Mutating a minibinder against tryptophan synthase subunit alpha

Our target is tryptophan synthase subunit alpha from Actinomadura: MSSPDELIRLSPDEAFVLYDFAHRLVLDISAKEVEAIFEDRGEWMALSSVLGQLETRLPQIFMPDYRERLHAARVRLRPLGDQADEEYGADEGC

We start from this minibinder: LKRLKKEIKERKKWLEKRKKRTKDEDVKEMAIQQIKLANSIQLHIDFVEEYIEAGNTEQVNRTLANVLEQKALLDYGIEELKKL

A model of the two together, with the target as the first chain:
Amino acid sequence: MSSPDELIRLSPDEAFVLYDFAHRLVLDISAKEVEAIFEDRGEWMALSSVLGQLETRLPQIFMPDYRERLHAARVRLRPLGDQADEEYGADEGC
Amino acid sequence: LKRLKKEIKERKKWLEKRKKRTKDEDVKEMAIQQIKLANSIQLHIDFVEEYIEAGNTEQVNRTLANVLEQKALLDYGIEELKKL
């Protein structure tokens, strides 16, 4: 009758960064922003399901140094690592 | 569900007080993360109610099981905060 579940494999860093992003997107967003980002309520509910499942898997949520650990995970996922911060293009001079 | 909603609201209230009273930035951040979890639990409980109203038994079971796991983690996190 119903199809089998789809399984997705995430590294610990991917799961942590995705959790933080999804939480902000689902719970910190205004009603106007919801309408701008999501085409249908089903999308919001699917993303919220992902968020809830991630929350049951991430001991990092409860540990101190959350922001430092999140930053490290983000840096490890970047192709350029910490060097991405150096490419800030606000220098209007030459 | 009503009792579960009440329990989450009480835990969130305790966490808000803990966040406000602490001078330790690590404890404050831990409290903030527990509040975020509590907010997520509240949202997922609302989804359980929506799925019940829609007659979607499969999603009721999936979502409620996740809510109970989320609540267990919230309770554990609060017990850890009490030690600090």

All structures and binding effects here are model predictions, so experiments might tell a different story.

We begin with S40L+N66Q. The binder's Ser40, in helix 2, hydrogen-bonds to target Glu55, and its Asn66, in helix 3, to the backbone of target Gly52. The pair is predicted to be tolerated, without gain, so we keep the starting design. Leu40 rests against target Leu27 and Leu51, perhaps offsetting the lost bond, while Gln66 bonds to the backbone of target Ser49.

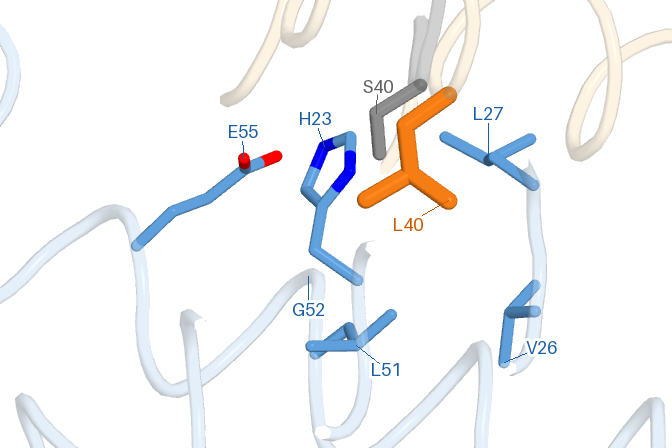
S40L near target Leu27, Leu51 and Glu55, with the old side chain gray, the new one orange and target residues blue. In every panel, a dashed line is a polar contact in that particular model; the text follows the consensus of the predictions, so the two can differ.

Next, L73D replaces a helix 3 leucine lying against target Thr56. Computed binding goes down. The aspartate meets target Phe62 instead, and an aromatic ring is probably a poor partner for a negative charge.

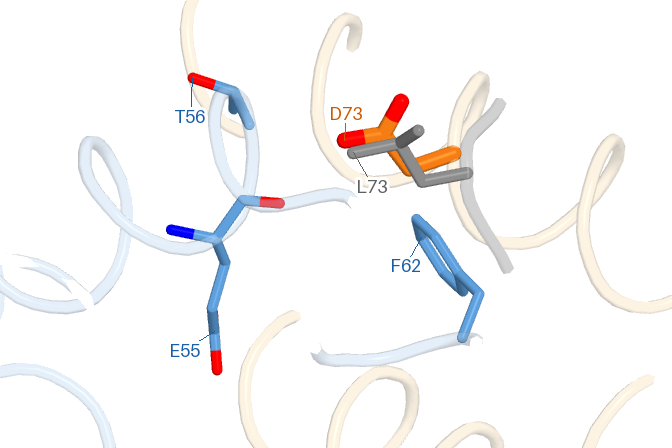
L73D with target Glu55, Thr56 and Phe62.

In L43V+N66H, we shorten a helix 2 leucine touching target Leu27 and Trp44, and replace the asparagine on target Gly52. This is predicted to weaken binding greatly. No reliable bound arrangement emerges, and we cannot say which mutation is responsible.

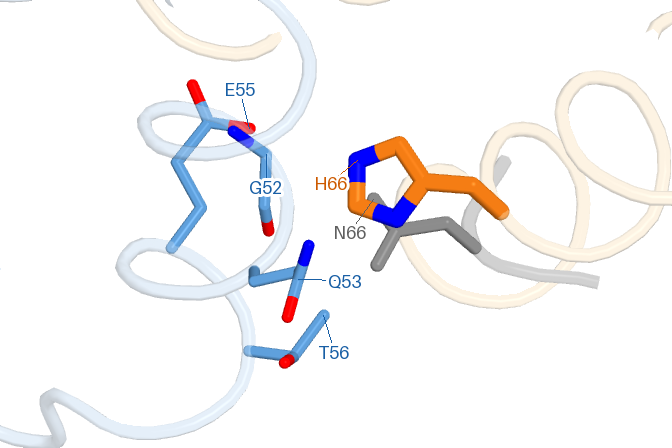
N66H with target Gly52, Gln53, Glu55 and Thr56.

What about S40D, at the serine bonded to target Glu55? Computed binding drops sharply, and the binder's placement becomes uncertain. Repulsion between neighboring carboxylates is a likely cause.

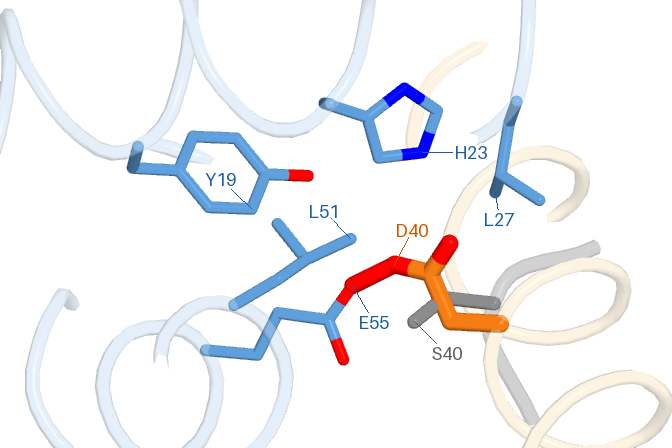
S40D with target Leu27, Leu51 and Glu55.

K36P changes a helix 2 lysine that forms a salt bridge with target Asp20 and contacts target His23. The mutation is predicted to destabilize the complex, leaving no dependable model of the contacts. Proline cannot make that bridge and may also distort the helix.

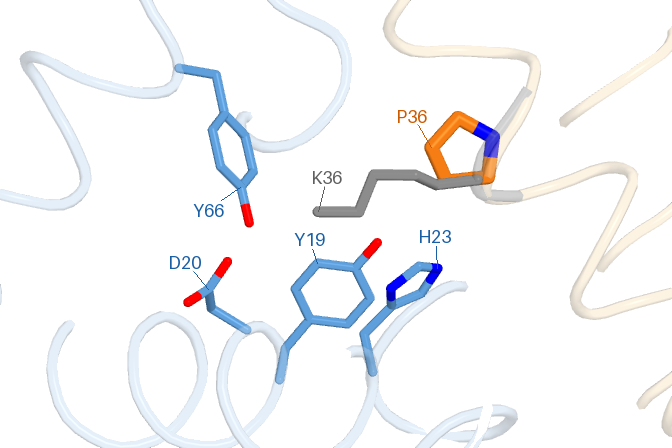
K36P with target Asp20 and His23.

Now consider Q33R+Q70M. The binder's Gln33, in helix 2, lies against target Ile61 and Tyr66, and its Gln70, in helix 3, hydrogen-bonds to target Glu55. Computed binding hardly moves, so the starting design stays. Arg33 also reaches target Phe62, while Met70 gives up the hydrogen bond and touches target Gly52. A gain and a loss may be cancelling.

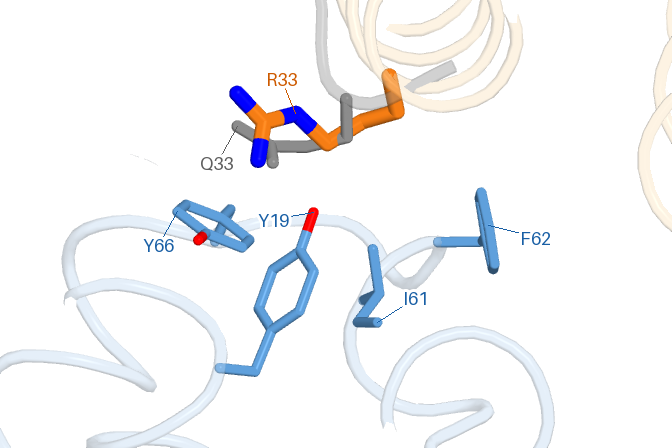
Q33R with target Ile61, Phe62 and Tyr66.

E50W+E58L replaces two binder glutamates: Glu50 in helix 2, paired with target Arg41, and Glu58 in helix 3, which has no lasting partner. Together they are predicted to diminish binding. Trp50 leans on target Met45, and Leu58 remains unengaged. The lost salt bridge is a plausible cause, though the trial does not isolate it.

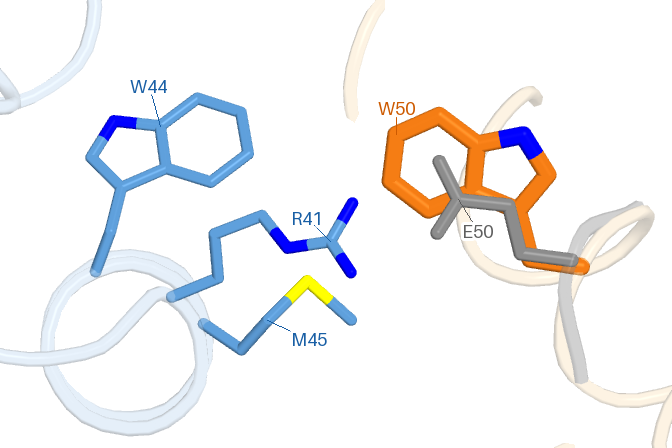
E50W with target Arg41, Trp44 and Met45.

L37K alters the helix 2 leucine that sits against target Glu55 and Phe62. It is predicted to be severely damaging, with no clear binding position. Although lysine could in principle pair with the glutamate, this spot seems to need hydrophobic packing.

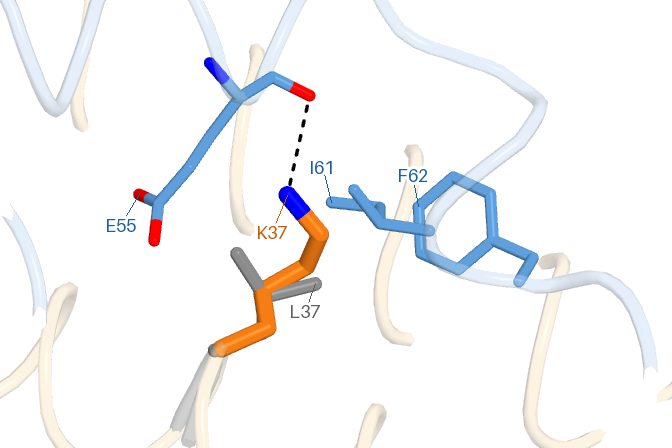
L37K with target Glu55, Ile61 and Phe62.

With Q33R+E58D, we return to the glutamine on target Ile61 and Tyr66, and shorten the unpartnered glutamate. Computed binding goes up, making this the best design so far. Arg33 adds contact with target Phe62, and Asp58 reaches target Ser2. Elsewhere, binder Arg62 bonds to the backbone of target Ser3, and binder Lys36 pairs with target Asp28. Either mutation, or both, could supply the benefit.

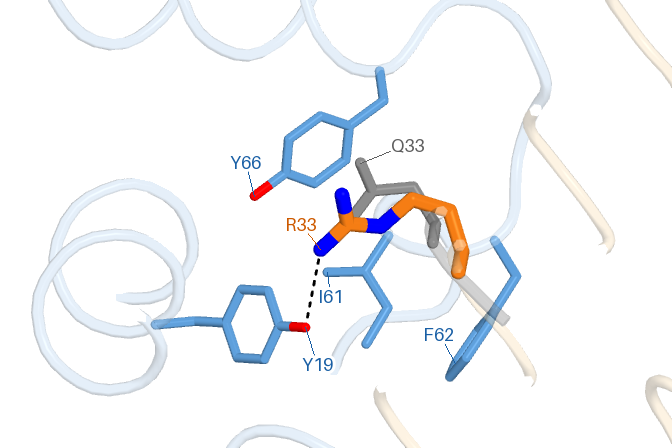
Q33R with target Tyr19, Ile61, Phe62 and Tyr66.

On that new background, S40N puts an amide in place of the hydroxyl bonded to target Glu55. The change is predicted to destabilize the complex greatly, and its contacts cannot be trusted. Since leucine fits, size alone is an unlikely explanation. A polar group larger than serine's may sit badly beside target Leu27 and Leu51.

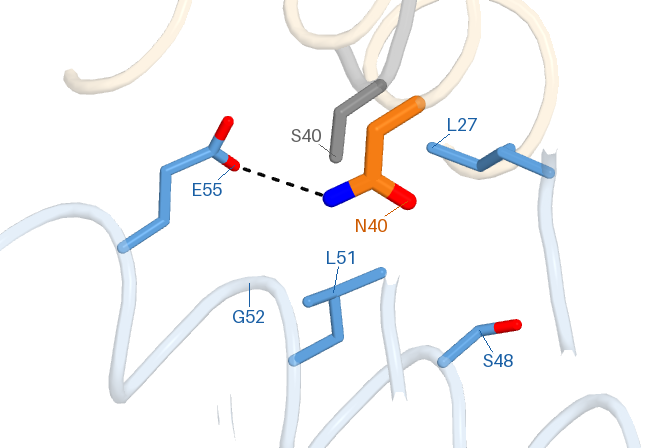
S40N with target Leu27, Leu51 and Glu55.

R33L exchanges our new arginine, which touches target Ile61, Phe62 and Tyr66. It is predicted to be tolerated, with little change, and we keep arginine. Leucine retains target Ile61 and Tyr66, suggesting that packing matters more here than charge.

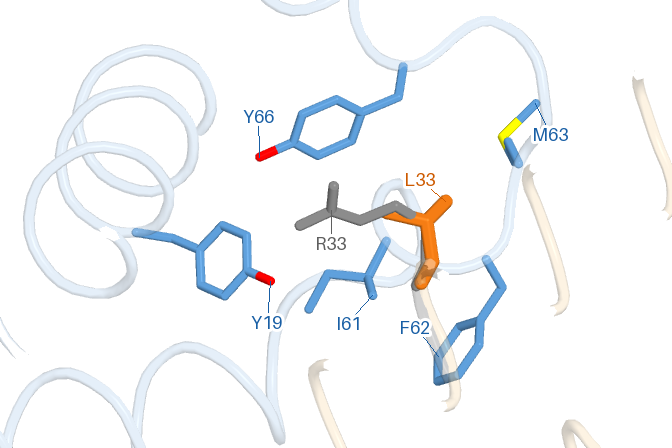
R33L with target Ile61, Phe62 and Tyr66.

Then comes E29Q, at a helix 2 glutamate that now touches target Pro64 and bonds to the backbone of target Tyr66. This is predicted to strengthen binding, and we carry it forward. Gln29 keeps only the proline contact, while binder Arg33 gains a bond to the backbone of target Ile61. Removing a negative charge near target Asp65 may help.

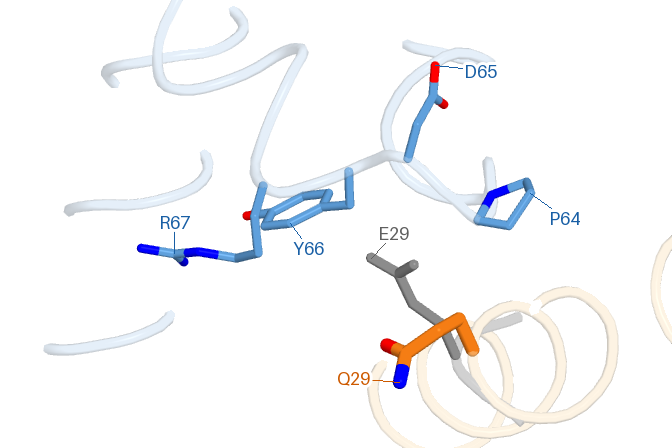
E29Q with target Pro64, Asp65, Tyr66 and Arg67.

K36A+L37K changes binder neighbors: the lysine now touching just target His23, and the leucine on target Glu55 and Phe62. Computed binding falls steeply, and the model cannot place the binder reliably. L37K behaves similarly alone, so it probably suffices to explain this.

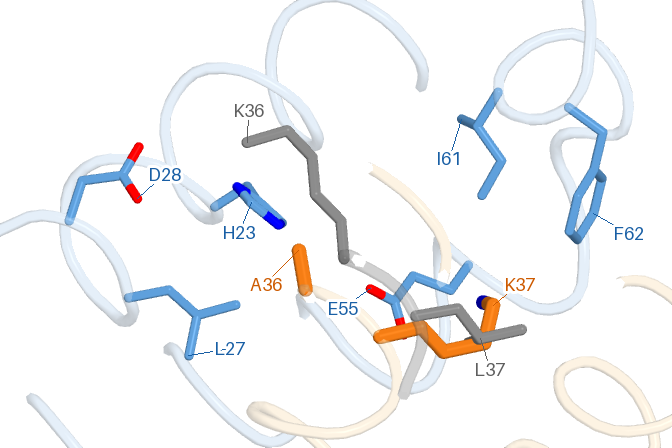
K36A+L37K with target His23, Glu55 and Phe62.

In D58Y+Q70M, we replace the aspartate that grazes target Ser2 and Ser3, and the glutamine bonded to target Glu55. The combination is predicted to diminish binding greatly. Tyr58 bonds to target Asp5, but Met70 merely rests against target Gly52 and Glu55, and binder Arg62 loses its bond to the backbone of target Ser3. Those lost bonds may matter, though Q70M appears in a tolerated pair earlier, so blame is uncertain.

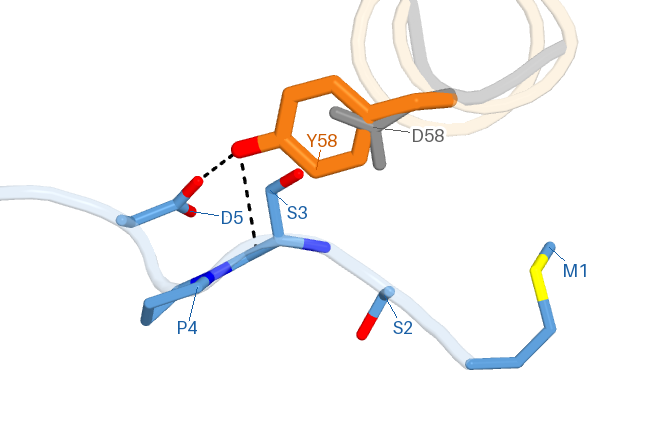
D58Y with target Ser2, Ser3 and Asp5.

Q34R lengthens a helix 2 residue lying against target Phe62. It is predicted to boost binding and joins the best design so far. Arg34 hydrogen-bonds to that phenylalanine's backbone, probably because its long side chain can bring a donor to the carbonyl.

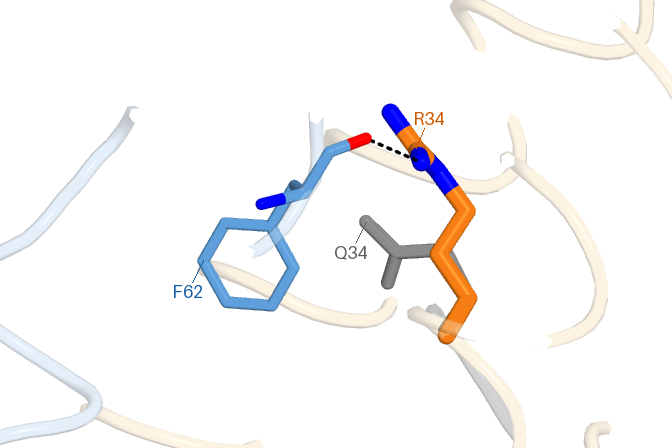
Q34R with target Phe62.

D26A trims a helix 2 aspartate touching target Pro64. Computed binding is essentially unchanged, and the aspartate stays. Alanine touches the same proline, so that contact apparently needs no carboxylate.

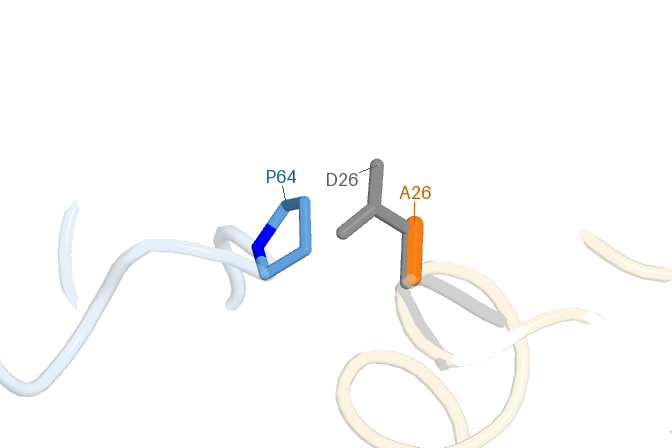
D26A with target Pro64.

Now take F47N+G77L. The binder's Phe47, in helix 2, lies across target Trp44, Met45 and Ser48, while its Gly77, in helix 3, makes no persistent contact. The pair is predicted to be advantageous, and we keep both. Asn47 still touches target Met45 and hydrogen-bonds to target Ser48, while Leu77 reaches target Phe62. The new bond, the added hydrophobic packing or a steadier helix without glycine could each contribute, but we cannot separate them.

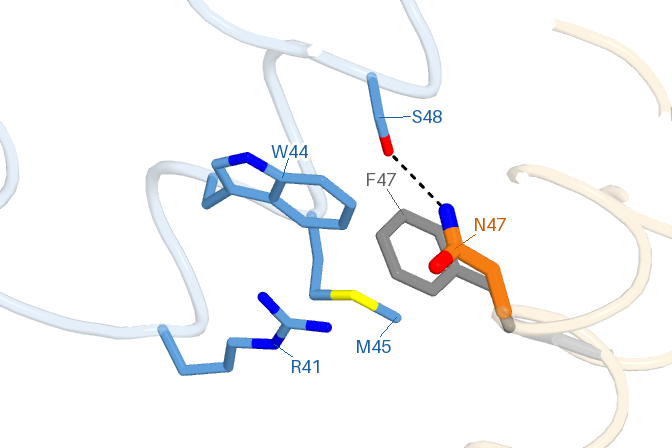
F47N with target Trp44, Met45 and Ser48.

That gives us the best design overall, E29Q+Q33R+Q34R+F47N+E58D+G77L, with computed binding far above the start: LKRLKKEIKERKKWLEKRKKRTKDEDVKQMAIRRIKLANSIQLHIDNVEEYIEAGNTDQVNRTLANVLEQKALLDYLIEELKKL

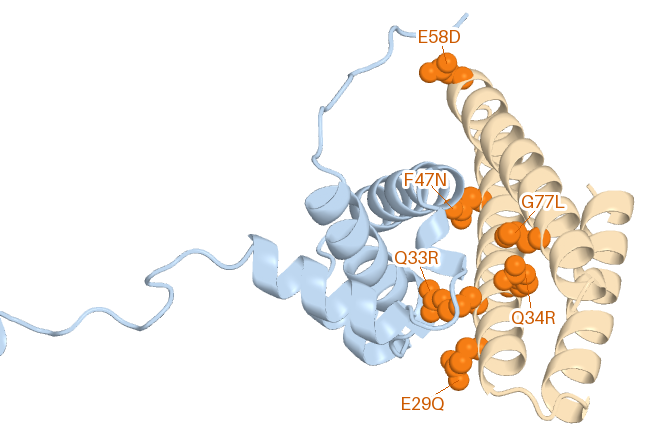
The final complex, with the target pale blue, the binder pale orange and side chains that differ from the start as orange spheres.

So what does this target want? The predictions favor surrounding its Phe62 with hydrophobic side chains, from the binder's Leu37, Leu73 and possibly Leu77, while binder Arg33 and Arg34 donate hydrogen bonds to the nearby target backbone. Leucine also serves at binder position 33, and neutral glutamine is preferred to glutamate at 29.

Further along, the favored design holds target Glu55 with binder Ser40 and Gln70, sets binder Leu43 against target Leu27 and Trp44, and pairs binder Glu50 with target Arg41. Its Asn47 bonds to target Ser48, and its Asp58 and Arg62 engage the target's N-terminus. Among these, only position 40 is tested alone.

Above all, the predictions favor keeping lysine out of binder position 37, and aspartate and asparagine out of 40, where serine or perhaps leucine suits. They also argue against aspartate at 73 and proline at 36.